# Designing an antibody Fv against an SSI family inhibitor

The target is an SSI family serine proteinase inhibitor from Actinomycetes. The site consists mostly of strands, with many glutamates alongside arginines and hydrophobic patches.

Target sequence: MIGVLLLALLSGSQSETEAGSYDLSITTEAGLEKRATLTCRPTGGMHPEARAACRQLVKARGDIAAIPPADGVCTTEYAPVTLRAFGLWNGTEKEFEGIFSNQCVANRQTGGHVFNF

Starting Fv: VH: EVQLVESGAEVKKPGASVKVSCKASGYTFTSSLITWVRQAPGQGLEWMGWIVDGVGFTNYAQRLQGRVTMTTDTSTSTAYMELRSLRSDDTAVYYCARREINSSSDPGTRKYPWGQGTLVTVSS VL: DIQMTQSPSSLSASVGDRVTITCRASQSVGSVLNWYQQKPGKAPKLLISAARFLRSGVPSRFSGSGSGTDFTLTISSLQPDDFATYYCQQDLSAPWTFGQGTKLEIK

This is the structural model for those sequences.
Amino acid sequence: MIGVLLLALLSGSQSETEAGSYDLSITTEAGLEKRATLTCRPTGGMHPEARAACRQLVKARGDIAAIPPADGVCTTEYAPVTLRAFGLWNGTEKEFEGIFSNQCVANRQTGGHVFNF
Amino acid sequence: EVQLVESGAEVKKPGASVKVSCKASGYTFTSSLITWVRQAPGQGLEWMGWIVDGVGFTNYAQRLQGRVTMTTDTSTSTAYMELRSLRSDDTAVYYCARREINSSSDPGTRKYPWGQGTLVTVSS
Amino acid sequence: DIQMTQSPSSLSASVGDRVTITCRASQSVGSVLNWYQQKPGKAPKLLISAARFLRSGVPSRFSGSGSGTDFTLTISSLQPDDFATYYCQQDLSAPWTFGQGTKLEIK
């Protein structure tokens, strides 16, 4: 009885049950905005790297901040960008906001796919 | 509970400077965007700028550029806003506000605290 | 700078009324818009972020809608605690401008 209840409480942590959608944006200091939409399970949306982004999000249980940084180096150029995400993951509203020194750093620090548009 | 506590009210003469502090309690002052907003008596809200704690990135309102400096001290969880060359139209309540950056929030956990406000009066 | 224009600037309403406050941006801000409530002598309180995302602890009678240039804050059934001044703010492009405010008073 108790063991079955513990398994039920953990069922939402399985990668097979992870599904959601995000509205994504990249904004510059000058107010230029790039936008994308992303759905996962099923994979879709207006996103050039939807499959790779969804693989990362499923592994991170929809938590953009939990996606490991991508490999690579970036310039030290200071051209700050703001990353924003708003959506639903497993029926729960989620948001993300990140401010980074430039777009290369922003993309690398969020795994290289979710904000690569 | 997360709170921001600002320094006390100040009275200044034109040409002086003021430095308002904003201390966080009840959480670690990291991964934060600190914004400063002011409100003149009977007026609306005016955005002054923001600073990213740790790395020290700043973005100031253009009309305050050259007169404002925002800093943070991560070790004391305190943000500072200094306004120089004060004029009578700088009389306002000065607010700090924090919002979390570089993190995702679960429902109900992300907080957007504001300080209680600091009245700065500039009079000759 | 992106100008934010609220309408109306003030209104009187009774407990139980449905109230609608609008906010217009001088250029598109996408969905990057916040709504604040401010009571006299108090700091502003964030009610809604990203045009429609209701913040934790805010009553469900508050809702937000819109995108681009036109945004709406709605209170479905006004309560005594809701009499305050309401501000919209865009945080897409610096300066992060506020609307001029809408004062909601008891009728």
């Amino acid at each position: 009885m108790i063991g079955v209840l513990l398994l039920a409480l953990l069922s939402g942590s399985q990668s097979e049950t992870e599904a959601g959608s995000y509205d994504l944006s990249i904004t510059t200091e000058a107010g230029l905005e790039k936008r994308a939409t992303l759905t996962c399970r099923p994979t879709g949306g207006m996103h050039p790297e939807a499959r790779a982004a969804c693989r990362q999000l499923v592994k991170a249980r929809g938590d953009i901040a939990a996606i490991p940084p991508a490999d690579g180096v970036c310039t030290t150029e200071y051209a700050p960008v703001t990353l924003r995400a708003f959506g639903l993951w497993n029926g729960t509203e989620k948001e993300f906001e990140g401010i980074f020194s430039n777009q290369c750093v922003a993309n690398r620090q969020t795994g290289g796919h979710v904000f690569n548009f | 509970e997360v709170q921001l506590v600002e320094s006390g009210a100040e009275v200044k003469k034109p040409g002086a400077s003021v430095k308002v502090s904003c201390k966080a309690s009840g959480y670690t002052f990291t991964s934060s965007l600190i914004t400063w907003v002011r409100q003149a008596p009977g007026q609306g809200l005016e955005w002054m700028g923001w600073i990213v704690d740790g790395v020290g990135f700043t973005n100031y309102a253009q009309r305050l550029q050259g007169r404002v400096t925002m800093t943070t001290d991560t070790s004391t969880s305190t943000a500072y806003m200094e306004l120089r060359s004060l004029r009578s139209d700088d009389t306002a309540v000065y607010y700090c506000a924090r919002r979390e950056i570089n993190s995702s929030s679960d429902p109900g956990t992300r907080k957007y605290p504001w300080g209680q406000g600091t009245l700065v009066t500039v009079s000759s | 700078d992106i100008q934010m224009t609220q309408s109306p600037s003030s209104l009187s309403a009774s407990v139980g009324d449905r109230v609608t406050i609008t906010c217009r941006a001088s250029q598109s801000v996408g969905s990057v818009l916040n709504w604040y409530q401010q009571k006299p002598g108090k700091a502003p309180k964030l009610l809604i972020s990203a045009a429609r995302f209701l913040r934790s602890g805010v009553p469900s009678r508050f809702s937000g809608s819109g995108s681009g240039t036109d945004f709406t804050l709605t209170i479905s059934s006004l309560q005594p605690d809701d009499f305050a001044t309401y501000y919209c703010q865009q945080d897409l492009s610096a300066p992060w401008t506020f609307g001029q405010g809408t004062k909601l008073e008891i009728k």

Every structure and binding outcome here is computed rather than measured. Binder residues carry H: or L: for the heavy or light chain, target residues have no prefix, and numbering is sequential along each chain. Each candidate is built on and compared with the incumbent, the best design so far.

## The acidic strand and hydrophobic patch

Q: Is the H:T58M/H:R110A/L:V32D candidate a stronger predicted binder than the starting design?

A: No, far weaker, so the start remains the incumbent. Originally, H:R110 in CDR-H3 forms a salt bridge with E95, H:T58 in CDR-H2 grazes Y78, and L:V32 in CDR-L1 grazes E33 and R84. The candidate cannot be placed reliably, so its contacts are unknown. Losing the bridge or putting an acid near E33 could hurt, but no substitution is isolated.

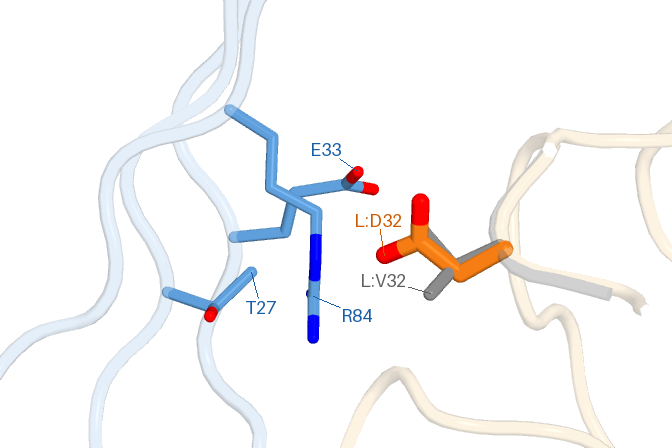
L:V32D is overlaid on the earlier pose near T27, E33 and R84, with the old side chain gray, the new one orange and target residues blue. These views use one predicted model apiece and draw its polar contacts as dashes; the discussion ignores those that don't recur across predictions.

Q: Is H:V55L/H:P107V bad news for predicted binding?

A: No, it is good news, and both substitutions are kept. In CDR-H3, H:P107 rests on T92, whereas valine lies along E93, K94 and E95 and makes a backbone hydrogen bond with E93. Unlike proline, valine has a backbone NH and favors extended strands, which may explain the gain. Elsewhere, H:W50 reaches I99 and L:R52 bridges to E93. Neither residue at H:55 in CDR-H2 makes steady contact, though an indirect contribution is possible.

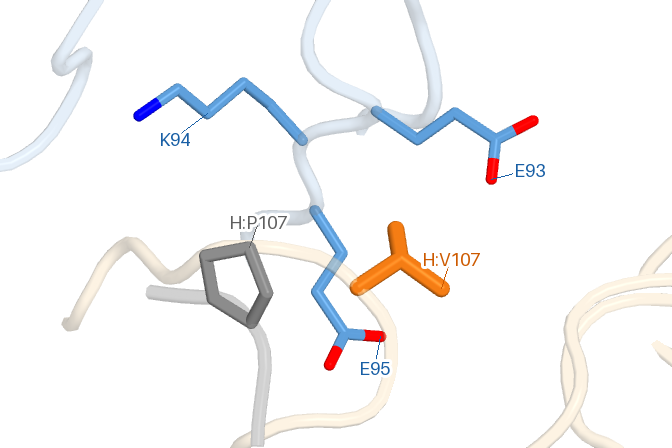
H:P107V is shown with E93, K94 and E95, the old binder overlaid on the new pose.

Q: Would the Fv be expected to bind better or worse after H:F57E?

A: Worse, so the incumbent stays. This CDR-H2 phenylalanine sits against Y78, F100 and S101, while glutamate finds no lasting partner. H:L33 and H:W50 also lose their packing with I99. A charged side chain probably suits this hydrophobic patch poorly.

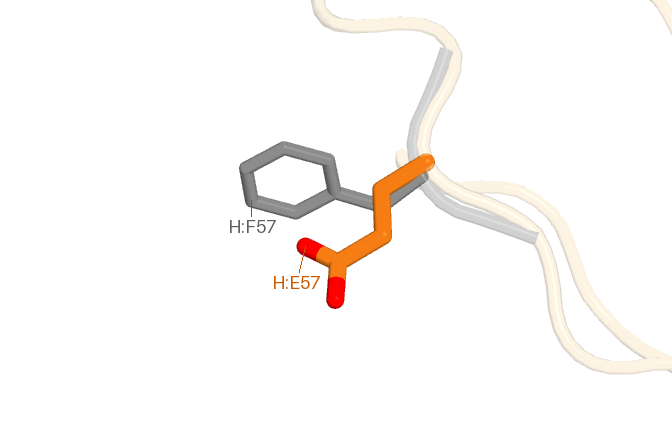
H:F57E is shown with the old binder overlaid on the new pose and no target residue close enough to draw.

Q: Is the H:I101V candidate a stronger predicted binder than the incumbent?

A: No, equivalent, and it is not adopted. Both side chains at this CDR-H3 position contact E97 and I99, so isoleucine's extra carbon appears dispensable.

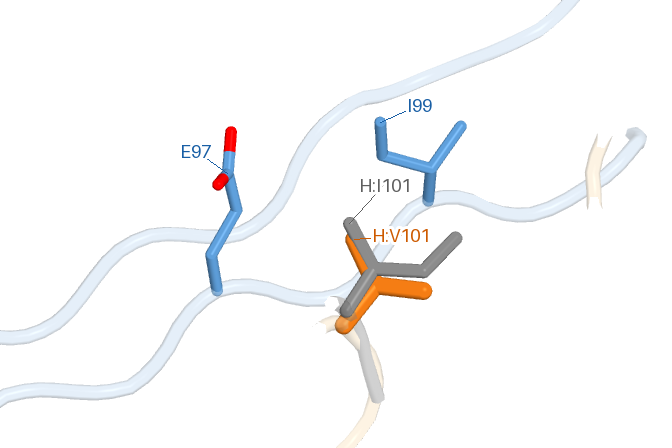
H:I101V is shown with E97 and I99.

## The light-chain loops and their heavy-chain neighbors

Q: Does L:G30S spell trouble for predicted binding?

A: No, it helps, and this candidate becomes the incumbent. The CDR-L1 glycine skims R35, and serine skims both E33 and R35. Elsewhere, H:N59 gains a hydrogen bond to E29, while L:R52 and L:F53 lose their hold on E93 and L:L92 stops packing against E33. Serine may steady the loop, but these mixed changes do not clearly explain the gain.

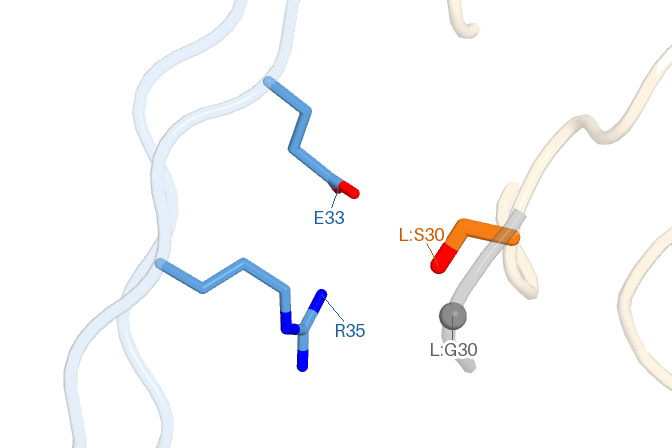
L:G30S is shown with E33 and R35.

Q: Would modelled binding be better or worse after H:F57Y/H:I101P/L:R52K?

A: Far worse, and all three are dropped. Tyrosine at H:57 keeps Y78 and S101 but loses phenylalanine's packing with I99 and F100. Proline at H:101 still meets I99, and lysine at L:52 in CDR-L2 loses arginine's faint contact with E93. Poorer packing or a proline-strained CDR-H3 could be responsible.

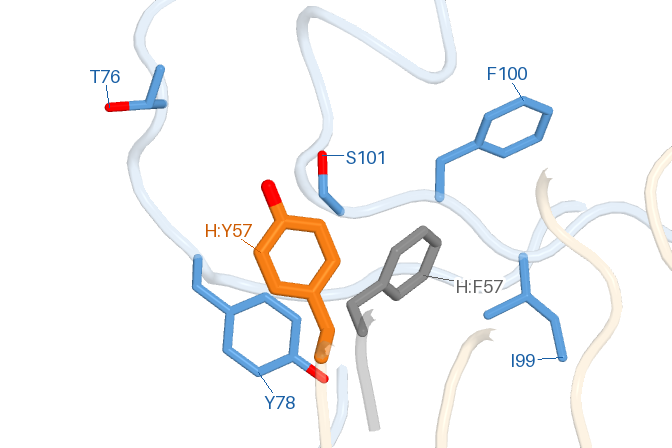
H:F57Y is shown with T76, Y78, I99, F100 and S101.

Q: Is the L:V32F candidate predicted to bind more strongly than the incumbent?

A: Yes, and it takes over. Valine only brushes R84, whereas phenylalanine lies against both S25 and R84. The larger ring plausibly fills spare room and offers arginine a flat surface.

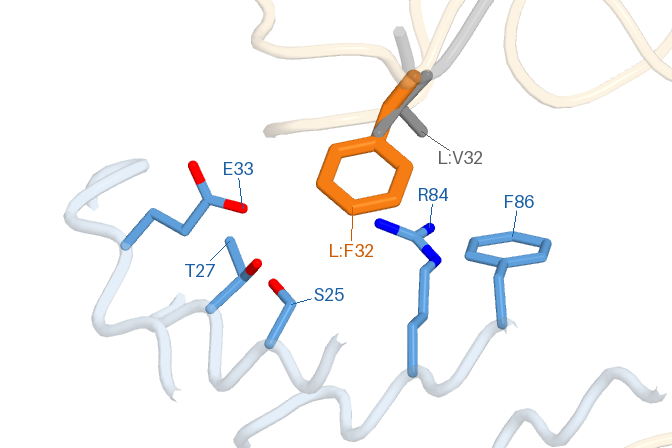
L:V32F is shown with S25, T27, E33, R84 and F86.

Q: Is L:L92T bad news for computed binding?

A: Neither good nor bad, so leucine stays. This CDR-L3 leucine rests on T27, while the smaller threonine only grazes T27, T28 and R84. A new salt bridge from L:D91 to R84 may offset the lost packing.

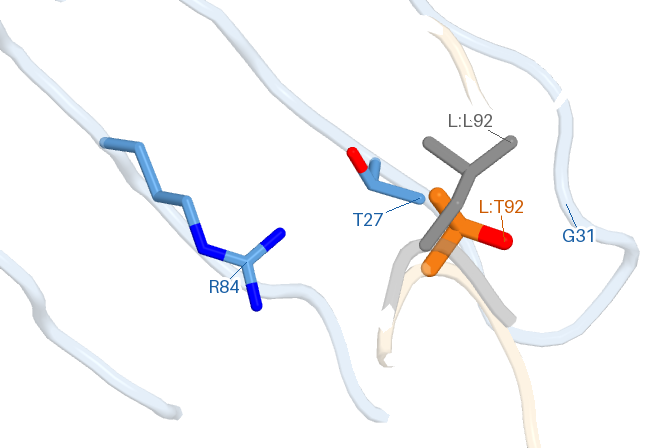
L:L92T is shown with T27, G31 and R84.

## The CDR-H3 backbone and surrounding loops

Q: Would the Fv be expected to bind better or worse after H:E100H/H:S105H?

A: Neither, it should be similar, and the incumbent stays. Histidine at H:100 loses glutamate's marginal contact with E97. At H:105, serine and histidine make the same backbone hydrogen bond with E95, which appears to tolerate different side chains.

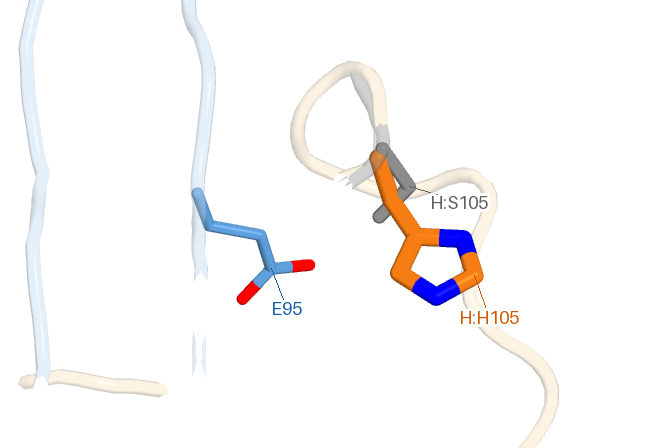
H:S105H is shown with E95.

Q: Is the H:F57V/H:S103Y/H:D106Y candidate a stronger predicted binder than the incumbent?

A: No, weaker, and it is set aside. Valine at H:57 picks up P80 but gives up I99 and F100. In CDR-H3, tyrosine at H:103 trades a backbone hydrogen bond with E97 for glancing contacts. Tyrosine at H:106 touches T92 and K94 but lacks aspartate's salt bridge to K94. Any of these losses may matter, despite new contacts from H:V52 to I99 and H:R110 to E97.

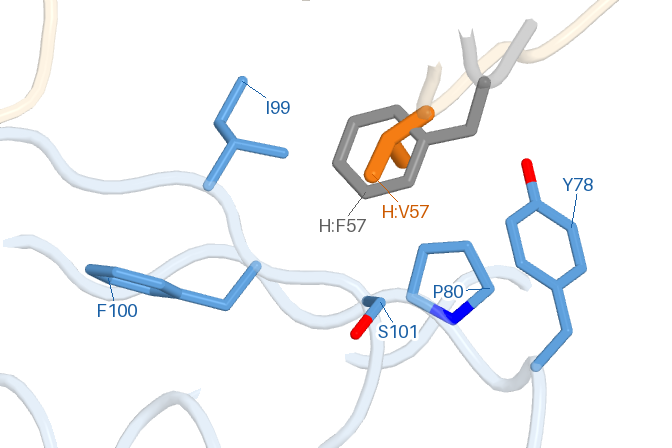
H:F57V is shown with Y78, P80, I99, F100 and S101.

Q: Does H:S105A/L:S93A harm predicted binding?

A: No, it improves it, and both are carried forward. H:105 keeps its backbone bond with E95, and L:93 in CDR-L3 still skims E29, A30 and G31. L:D91 gains a salt bridge with R84, but that also appears with L:L92T without a net benefit, so the contacts offer only a partial explanation.

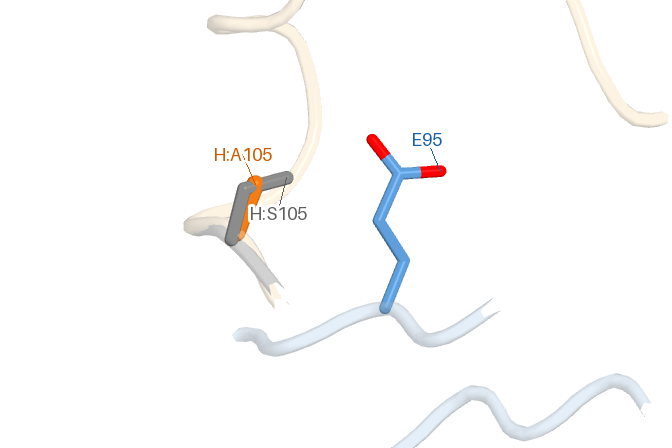
H:S105A is shown with E95.

Q: Would modelled binding be better or worse after H:V107P/L:S30I/L:L92I?

A: Far worse, so the incumbent holds. Restoring proline at H:107 removes the backbone bond and packing with E93. Isoleucine at L:30 exchanges a hydrogen bond to E33 for packing with D23 and R35. At L:92, isoleucine replaces packing with T27 and G31 by a backbone bond to T27 and contact with E33. Other contacts form, but H:T58 loses its bond to Y78 and H:N102 its packing with F100. A cost from proline fits the earlier H:107 result, although neither candidate isolates it.

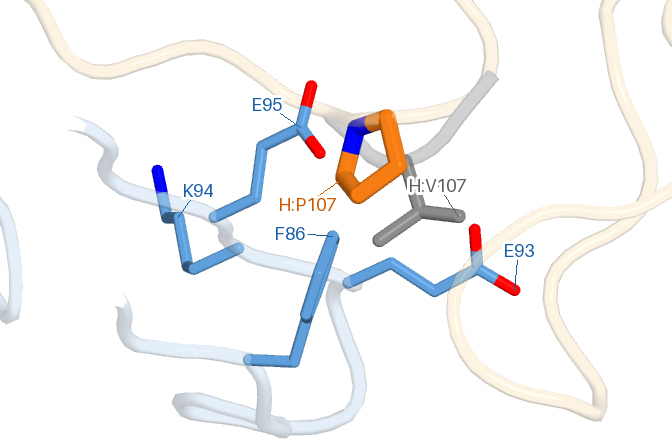
H:V107P is shown with F86, E93, K94 and E95.

Q: Is the H:N102Q candidate predicted to bind more strongly than the incumbent?

A: No, about equally, and asparagine stays. Both residues at this CDR-H3 position hydrogen-bond to the backbones of E97 and I99 and touch F100. The longer glutamine also reaches G98, to no evident advantage.

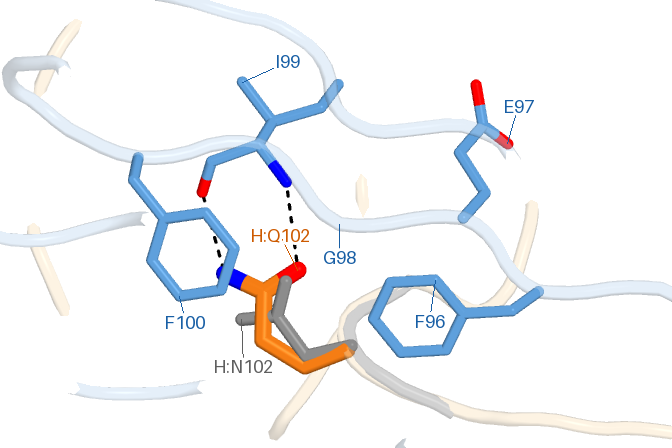
H:N102Q is shown with F96, E97, G98, I99 and F100.

Q: Is H:R110I/L:S31T/L:A94Y bad news for predicted binding?

A: No, it is good news, and all three are kept. Tyrosine at L:94 in CDR-L3 retains alanine's backbone bond with E29 and adds packing against it. Isoleucine at H:110 gives up the E95 salt bridge, while the backbone of H:G108 gains a hydrogen bond to E95. L:31 in CDR-L1 has no steady contact either way. The gains may outweigh the lost bridge and H:I101's lost packing with E97, but no single substitution can be credited.

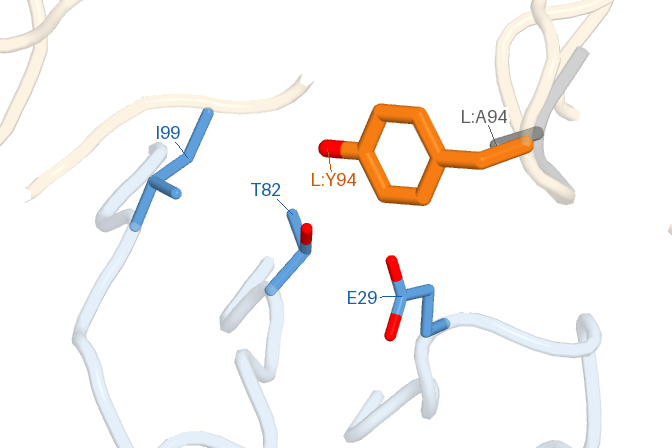
L:A94Y is shown with E29, T82 and I99.

## The whole interface

The best design carries H:V55L/H:S105A/H:P107V/H:R110I and L:G30S/L:S31T/L:V32F/L:S93A/L:A94Y. It is predicted to bind far better than the start, with a confidently modelled interface.

Final Fv: VH: EVQLVESGAEVKKPGASVKVSCKASGYTFTSSLITWVRQAPGQGLEWMGWIVDGLGFTNYAQRLQGRVTMTTDTSTSTAYMELRSLRSDDTAVYYCARREINSSADVGTIKYPWGQGTLVTVSS VL: DIQMTQSPSSLSASVGDRVTITCRASQSVSTFLNWYQQKPGKAPKLLISAARFLRSGVPSRFSGSGSGTDFTLTISSLQPDDFATYYCQQDLAYPWTFGQGTKLEIK

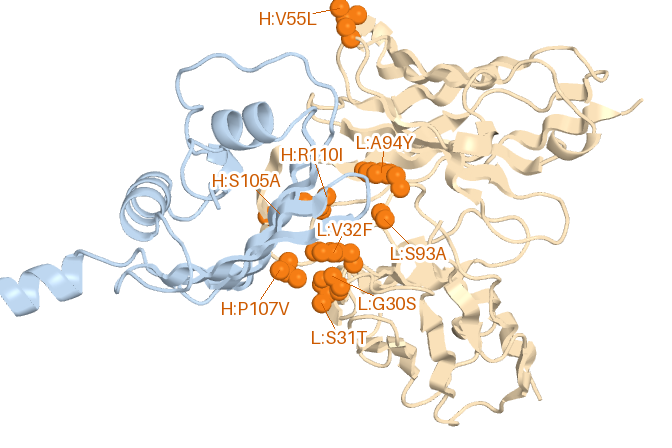
The final complex is shown with the target pale blue, the binder pale orange and side chains that differ from the start as orange spheres.

The predictions favor a CDR-H3 that pairs its backbone with the target's acidic strand: H:N102 with E97, H:A105 with E95 and H:V107 with E93. Salt bridges flank this pairing, from H:R99 to E97, H:D106 to K94 and L:R55 to E95, while the one from H:110 appears dispensable.

They also favor phenylalanine at H:57 against Y78, I99 and F100, with isoleucine or valine at H:101 beside I99. On the light chain, they prefer phenylalanine at L:32 against R84 and a small, polar serine at L:30 near E33 and R35. Tyrosine at L:94 against E29 is supported only in combination.

They disfavor glutamate at H:57. Less certainly, since these substitutions come in groups, they argue against tyrosine or valine at H:57, proline at H:101 or H:107, and an acid at L:32.